# Design review of a nanobody against a ketosteroid isomerase homolog

The starting design was a 123-residue nanobody that sat across a helix, neighbouring loops and strands of its target, a ketosteroid isomerase homolog from Bacteroidota. Every structure and binding outcome here was computed, not measured.

Target sequence: MKQNKLTAIVCIILFFVYGNCQAQTTTSPGLLTIKKAIENTNALYFSLFEKKDGAIVNLYTDDACLLSPNMPPISGKKALKKDFEDTFSDGKVKGVKFQTSNIYGDGNEYVTEEGTWQVFEPSGKLLDDGKYLKLWKLTKTGWKIFRDSFNSNHKSK

Starting nanobody: QVQLVESGGGLVQAGGSLRLSCAASGATDSIKYITWFRQAPGKEREFVAAVRWDDDSATYLPSVKGRFTISRDNAKNTVYLQMSSLKPEDTAVYYCGGARSFLLASLGLYDYWGQGTQVTVSS

In silico complex, binder last:
Amino acid sequence: MKQNKLTAIVCIILFFVYGNCQAQTTTSPGLLTIKKAIENTNALYFSLFEKKDGAIVNLYTDDACLLSPNMPPISGKKALKKDFEDTFSDGKVKGVKFQTSNIYGDGNEYVTEEGTWQVFEPSGKLLDDGKYLKLWKLTKTGWKIFRDSFNSNHKSK
Amino acid sequence: QVQLVESGGGLVQAGGSLRLSCAASGATDSIKYITWFRQAPGKEREFVAAVRWDDDSATYLPSVKGRFTISRDNAKNTVYLQMSSLKPEDTAVYYCGGARSFLLASLGLYDYWGQGTQVTVSS
């Protein structure tokens, strides 16, 4: 009877420990540092986009892939550069803002960023908004966008 | 200034084939992203197929994948839709939509539309 009570207490303690100690991506000190680096990159993204600065492609890995709705994927920096040039020349979009909601992963080579996006006209009018998952990869020069998958909150018009 | 003109529609029996063309004219360097849509009577316009400007990668409405092939001829500023194994359900007005950037096309924000070409598939 004493042995069974001790075994039951140990099981309850282990259950509480495991139940409350899930791996949390945004609460570890290492992931908080990575989250700040990603948020700084998102701010730089907005600034480079607003300036129509081609350096924006350097925020991506060489083999990055953009996965957008109703279009074939964009694969690699050459295609990304061309698509940014077309967007800047068009001029209908002034800015793309990203807001990080969560970061997931162990922080070694890859992390996943969950977030929301907004796209604006030069007037400041919101054109569209939505959600994304971005896979970031650690490179020799820092964290870079490796895969970018997004969707819109709105039906296309 | 910029015009998109569809052609190649018509009446065809089920199992038949048609090739649609979407020719861009005017300031064509501003219309790199040309996408096929269709609209059946009483229904909403729906995406059919899109192709990359700089390579042949493409994506399709699931119900037409394997039967339709989108392609492009940059020298003619023309996008084609080869339709094979046509079904009565493919009966619609087929439109091409034009966008000046990949971002606009991705968001469904097409600024240019053709008049459409009728495709009728009889059983």

Numbering runs sequentially along each chain, not by an antibody scheme. The nanobody's CDR3 made most of the contacts, reaching from target Asp83, Thr87 and Asp90 on the helix to Met71 in a loop and Trp117 on a strand. CDR1 met target Asp83 and Asp86, CDR2 lay over target Pro72, and framework Glu44 formed a salt bridge with target Lys155. Each candidate carried replacements in the best nanobody so far, called the incumbent.

1. Phe102 went to Pro, Tyr110 to Leu and Asp111 to Ser. Phe102 had contacted target Leu66, Ser68, Met71, Ile74 and Asp83, Tyr110 had grazed Met71, and Asp111 had paired with Lys92. The candidate was predicted to bind less strongly than the start. Pro102 kept only target Asp83, Leu110 had no lasting contact, and Ser111 hydrogen-bonded to target Lys92. Lost reach at position 102 may have contributed.

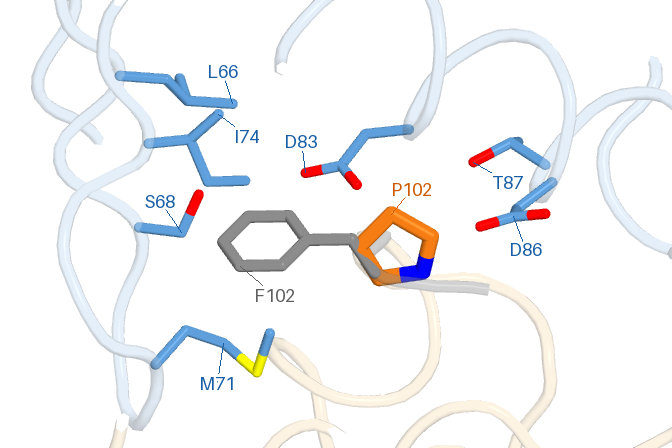
Phe102 to Pro near target Leu66, Met71, Ile74 and Asp83, with the old side chain gray, the new one orange and target residues blue. Each close-up shows one of several predicted models, with close polar atoms joined by dashes; the text goes by what most predictions agree on, which may be fewer bonds.

2. Asp54 went to Gln and Leu107 to Glu. The former had brushed target Ala79, and the latter had rested on Trp117. Benchmarked against the incumbent, the candidate ranked far lower for predicted binding. No reliable pose emerged. A carboxylate would plausibly suit that aromatic surface poorly, though neither replacement was tested alone.

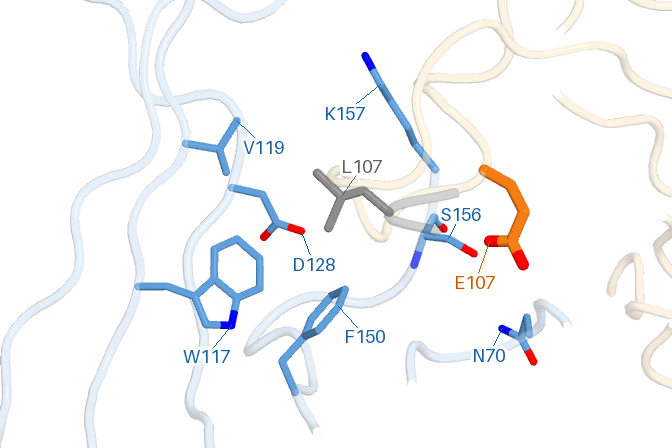
Leu107 to Glu, overlaid on the earlier pose, near target Trp117, Val119 and Asp128.

3. Ala58 went to Pro, Leu103 to Tyr and Ala105 to Gln. They had touched target Pro72 (faintly), Val93 and Met71, respectively. Computed binding placed the candidate far below the incumbent. Tyr103 reached target Phe49 and Val96, and Gln105 stayed on Met71, but the nanobody shifted and CDR1 lost polar bonds to the helix. The added bulk may have displaced it.

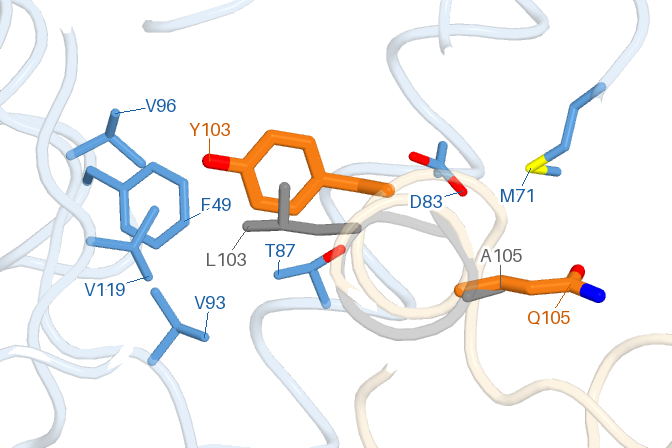
Leu103 to Tyr and Ala105 to Gln, with target Phe49, Met71, Val93 and Val96.

4. Arg100 went to Lys and Ser101 to Asn, where the old residues had lain against target Asp90 and Thr87. Set against the incumbent, the candidate had superior predicted binding, and both replacements were carried forward. Lys100 stayed on target Asp90, while Asn101 touched both helix residues and hydrogen-bonded to Thr87. The amide's longer reach was a likely benefit, though it was not isolated.

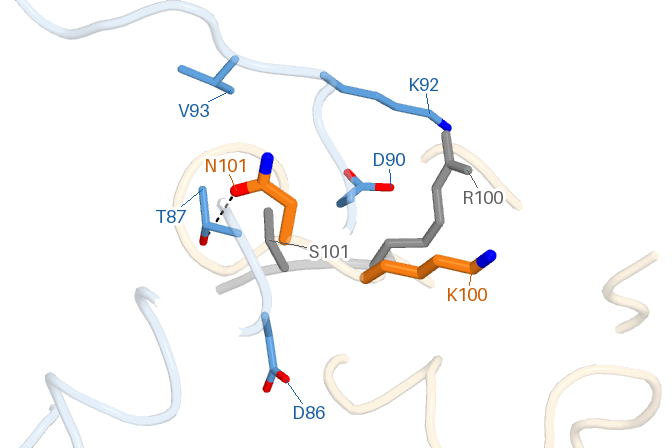
Arg100 to Lys and Ser101 to Asn beside target Thr87 and Asp90.

5. Tyr33 went to Asn and Phe102 to Arg. Tyr33 had hydrogen-bonded to target Asp83, and Phe102 had sat among target Leu66, Ile74, Asp83, Phe84 and Thr87. After these replacements, the nanobody showed a loss in predicted affinity. Asn33 touched target Met71, and Arg102 formed salt bridges with target Asp83 and Asp86. These apparently did not repay the packing given up or the contacts lost by CDR2.

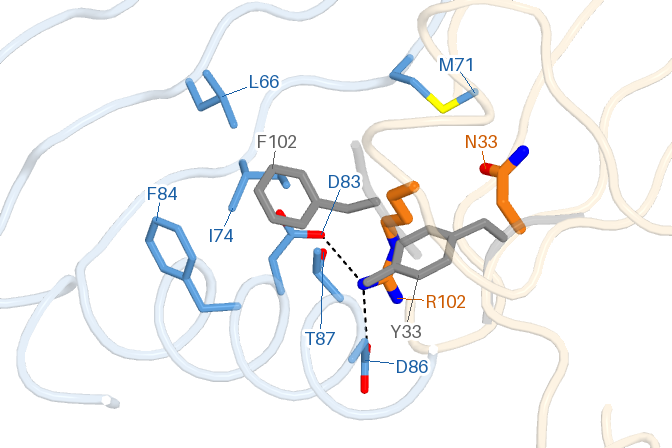
Tyr33 to Asn and Phe102 to Arg, with target Met71, Asp83 and Asp86.

6. Thr59 went to Asp and Ser106 to Tyr. Thr59 had lain along target Asn70, Met71 and Pro72, while Ser106 had hydrogen-bonded to target Ser68 and touched Phe150. The pair was predicted to impair binding severely. Asp59 lost target Asn70, and Tyr106 kept both neighbours without the hydrogen bond. The ring may have been too large for a site that suited serine.

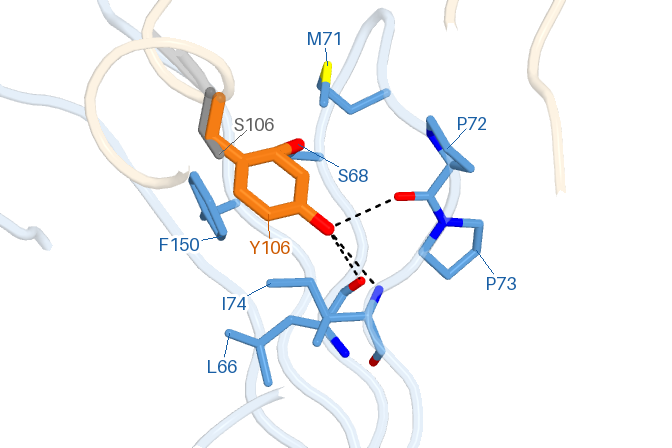
Ser106 to Tyr near target Ser68 and Phe150.

7. Arg52 went to Ile and Ala105 to Leu. Arg52 had contacted target Pro72 and Ile74 and paired with Asp83, while Ala105 had touched target Met71. The candidate was expected to bind far less strongly. It could not be placed with confidence, so lost polar reach and crowding at target Met71 remained conjectures.

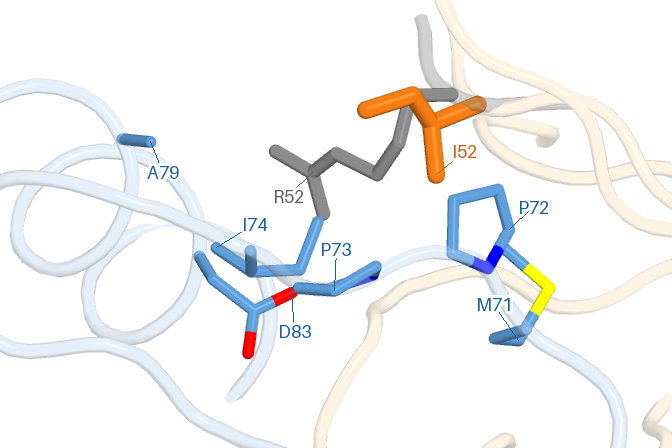
Arg52 to Ile near target Pro72, Ile74 and Asp83.

8. Ser57 went to Leu, Leu107 to Ile and Leu109 to Ala. Leu107 had pressed against target Trp117 and Asp128, whereas Ser57 had only skimmed target Pro72 and Pro73, and Leu109 target Leu127. The candidate ranked far below the incumbent for modelled binding. Ile107 kept the same partners, Leu57 stayed marginal, Ala109 lost touch, and CDR2 shed some packing. These changes did not clearly explain so large a drop.

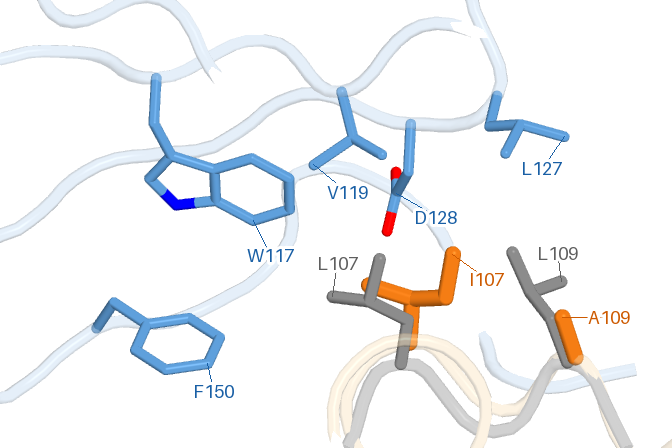
Leu107 to Ile and Leu109 to Ala, with target Trp117, Leu127 and Asp128.

9. Leu103 went to Phe, Leu109 to Glu and Asp111 to Asn. Leu103 had contacted target Phe49 and Val93, Leu109 had grazed Leu127, and Asp111 had paired with Lys92. The prediction put the candidate far below the incumbent. Phe103 traded target Val93 for Phe84 and Thr87, Glu109 paired with target Lys157, and Asn111 lost target Lys92. The new salt bridge seemingly could not offset the other changes.

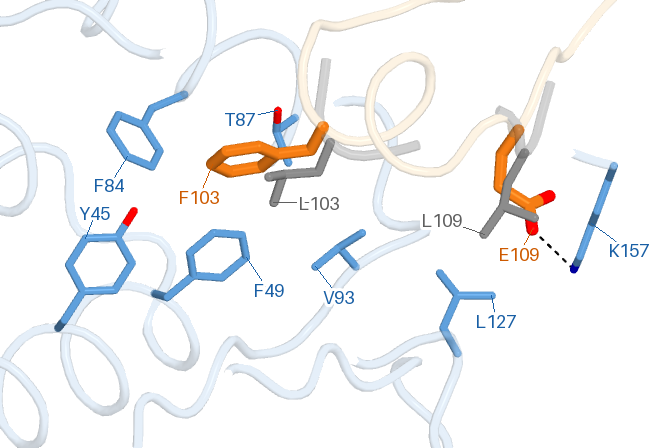
Leu103 to Phe and Leu109 to Glu, with target Phe49, Phe84, Val93 and Lys157.

10. Ala50 went to Ser and Tyr112 to Pro. Both had been marginal, Ala50 by target Asn70, Met71 and Pro72, and Tyr112 by target Lys92. Compared with the incumbent, predicted binding was far inferior. Ser50 met target Met71, Pro112 had no stable contact, and the nanobody's Arg52 and Trp53 lost contacts. Proline may have distorted the base of CDR3, but the contacts did not establish a cause.

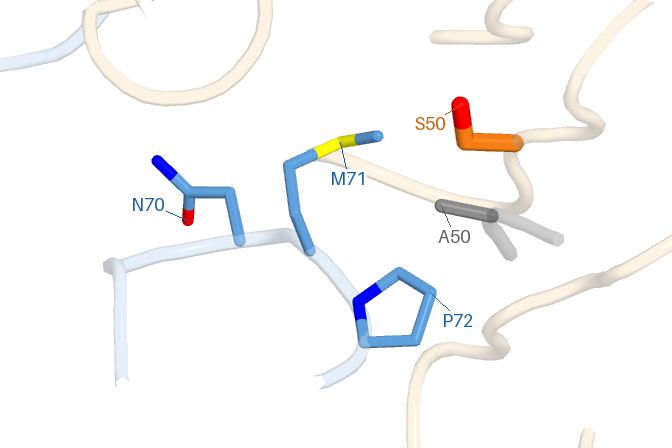
Ala50 to Ser beside target Asn70, Met71 and Pro72.

11. Asn101 went to Asp, Gly108 to Thr and Asp111 to Ile. Asn101 had hydrogen-bonded to target Thr87, Gly108 had brushed target Ser156 and Lys157, and Asp111 had paired with target Lys92. A large loss in computed affinity followed. No dependable pose was found. An acid near target Asp86 and Asp90 would plausibly be repelled, and isoleucine cannot form a salt bridge.

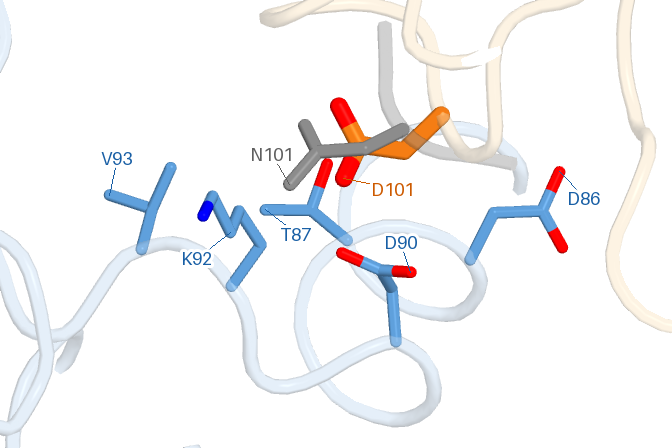
Asn101 to Asp near target Asp86, Thr87 and Asp90.

12. Leu107 went to Ser and Gly108 to Arg. The leucine had rested on target Trp117 and Asp128, with the glycine just reaching Ser156 and Lys157. The replacements were predicted to weaken binding greatly. The pose moved, with Ser107 hydrogen-bonding to target Ser156 and Arg108 pairing with target Asp128. Polar contacts seemed a poor substitute for covering the tryptophan.

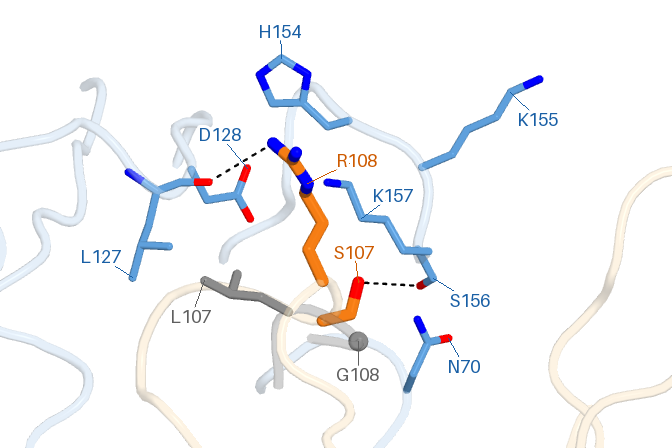
Leu107 to Ser and Gly108 to Arg, with target Asp128, His154 and Ser156.

13. Leu107 went to Val and Asp111 to Asn. Their target partners had included Trp117 and Asp128 for the leucine and Lys92 for the aspartate. The candidate was predicted to bind much less strongly. Val107 kept both partners, while Asn111 hydrogen-bonded to target Asp90 and left Lys92. Either the shorter hydrophobe or the missing salt bridge could have been responsible.

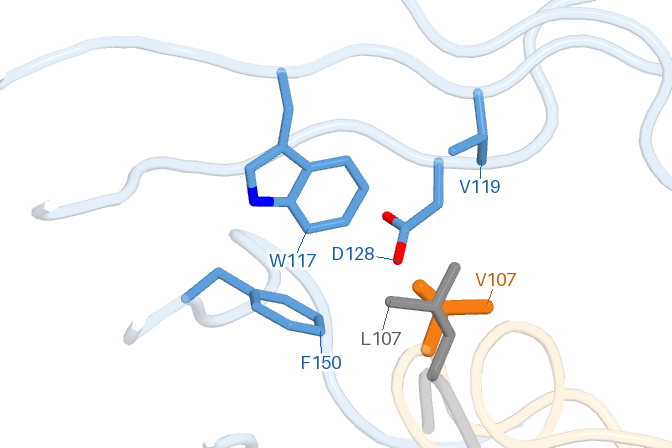
Leu107 to Val near target Trp117 and Asp128.

14. Ala58 went to Val and Asn101 to Arg. Ala58 had skimmed target Pro72, and Asn101 had engaged target Thr87 and Asp90. Benchmarked against the incumbent, the candidate ranked far lower for computed binding. Its placement was uncertain. Arginine may have been too long here despite the nearby acids, although valine could also have contributed.

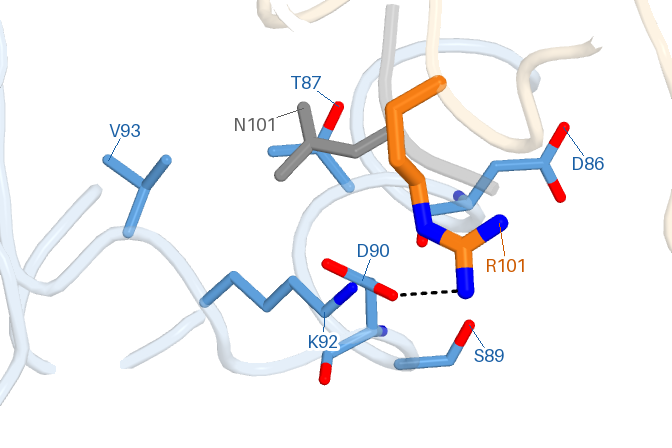
Asn101 to Arg near target Asp86, Thr87 and Asp90.

15. Ser30 went to Ile and Phe102 to Asn. Ser30 had made no lasting contact, while Phe102 had touched target Leu66, Ile74, Asp83, Phe84 and Thr87. Predicted binding placed the candidate above the incumbent, and both replacements were kept. Asn102 retained target Ile74, hydrogen-bonded to Ser68 and made a backbone hydrogen bond with Asp83. The nanobody's Arg52 exchanged its salt bridge for hydrogen bonds to the backbone of target Pro72 and Pro73. Since Ile30 stayed off the interface, this polar network was the likelier cause, though unproven.

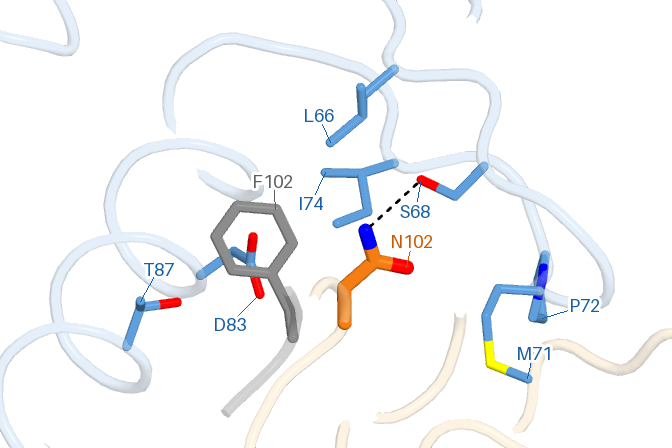
Phe102 to Asn among target Ser68, Ile74 and Asp83.

16. Asp56 went to Gly, Ser57 to Ala and Leu104 to Ala. Asp56 had lacked a steady partner, Ser57 had touched target Pro72, and Leu104 had leaned on target Lys92. Set against the incumbent, modelled binding was superior, and all three were carried forward. Gly56 remained free, Ala57 kept target Pro72, and Ala104 only grazed the target. Asn101 gained a hydrogen bond to target Asp90, and Leu109 reached target Lys92, so smaller side chains may have let the loops settle.

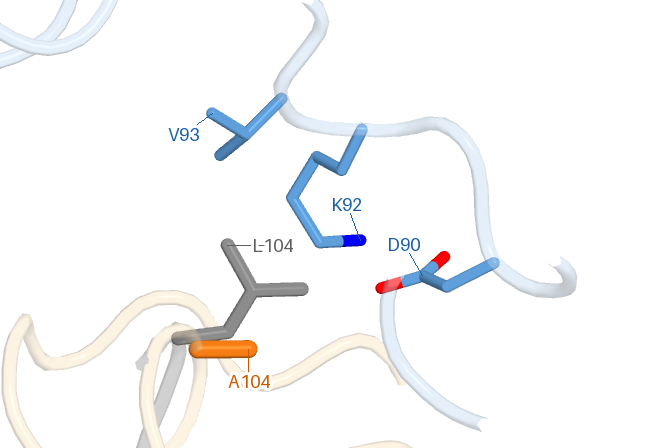
Leu104 to Ala beside target Asp90, Lys92 and Val93.

17. Lys100 went to Arg and Tyr110 to Thr. Lys100 had formed a salt bridge with target Asp90, and Tyr110 had brushed target Met71. The nanobody showed approximate parity in predicted affinity, so the incumbent stayed. Arg100 kept the bridge and added hydrogen bonds to target Ser89, while Thr110 made no steady contact. Either basic residue appeared adequate at position 100.

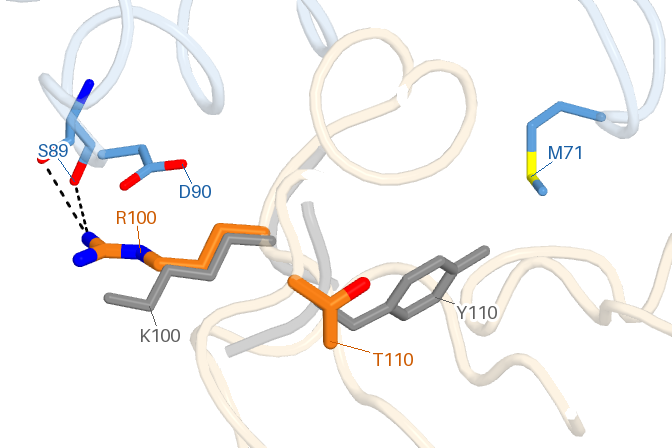
Lys100 to Arg and Tyr110 to Thr, with target Met71, Ser89 and Asp90.

18. Asn101 and Ala105 both went to Thr. Asn101 had touched target Asp86 and Thr87 and hydrogen-bonded to Asp90, while Ala105 had sat on target Met71. The pair was predicted to impair binding sharply. Thr101 lost the hydrogen bond and target Thr87, Lys100 lost its salt bridge, and Thr105 stayed on target Met71. Short, branched threonine probably could not reproduce the amide's reach, though crowding at position 105 was also possible.

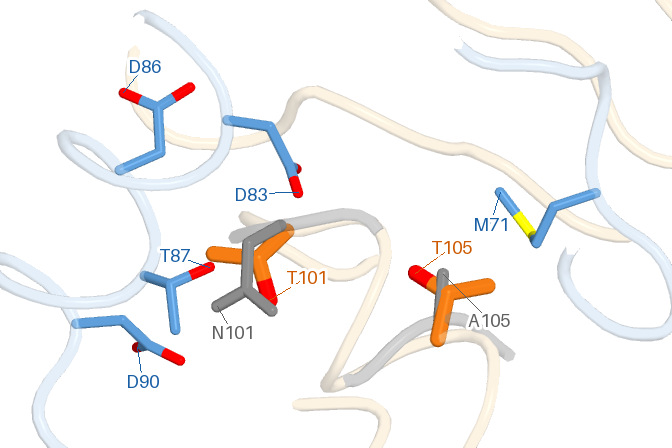
Asn101 to Thr and Ala105 to Thr, with target Met71, Thr87 and Asp90.

The best design was candidate 16, which carried Ile30, Gly56, Ala57, Lys100, Asn101, Asn102 and Ala104. It ranked far above the start for predicted binding, and its interface was modelled with confidence.

Final nanobody: QVQLVESGGGLVQAGGSLRLSCAASGATDIIKYITWFRQAPGKEREFVAAVRWDDGAATYLPSVKGRFTISRDNAKNTVYLQMSSLKPEDTAVYYCGGAKNNLAASLGLYDYWGQGTQVTVSS

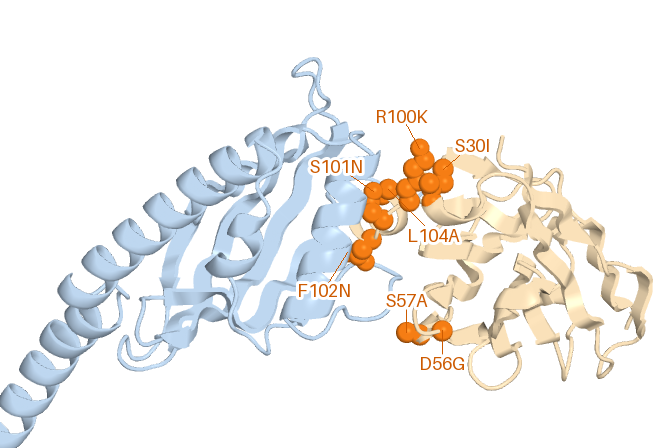
The final complex, with the target pale blue, the nanobody pale orange and side chains that differ from the start as orange spheres.

Along the target's acidic helix, the predictions favored a basic residue at nanobody position 100, facing Asp90, and asparagines at 101 and 102. Asn101 engaged target Thr87 and Asp90, while Asn102 linked Ser68, Ile74 and Asp83. Around them, the favored designs kept Leu103 on target Val93, Leu107 on target Trp117, a small Ala105 on target Met71 and Asp111 paired with target Lys92. Arg52 and Thr59 held the target loop around Pro72, and small residues were accepted at 56, 57 and 104.

The predictions disfavored candidates with Asp, Arg or Thr at nanobody position 101, Pro or Arg at 102, aromatics at 103 or 106, larger residues at 105, any new proline, or any tested replacement of Leu107 or Asp111. Extra salt bridges did not reliably help. Because every candidate combined replacements, these preferences remained inferences, but together they pointed to compact hydrogen-bonding side chains at the helix, with leucines retained on the hydrophobic patches beside it.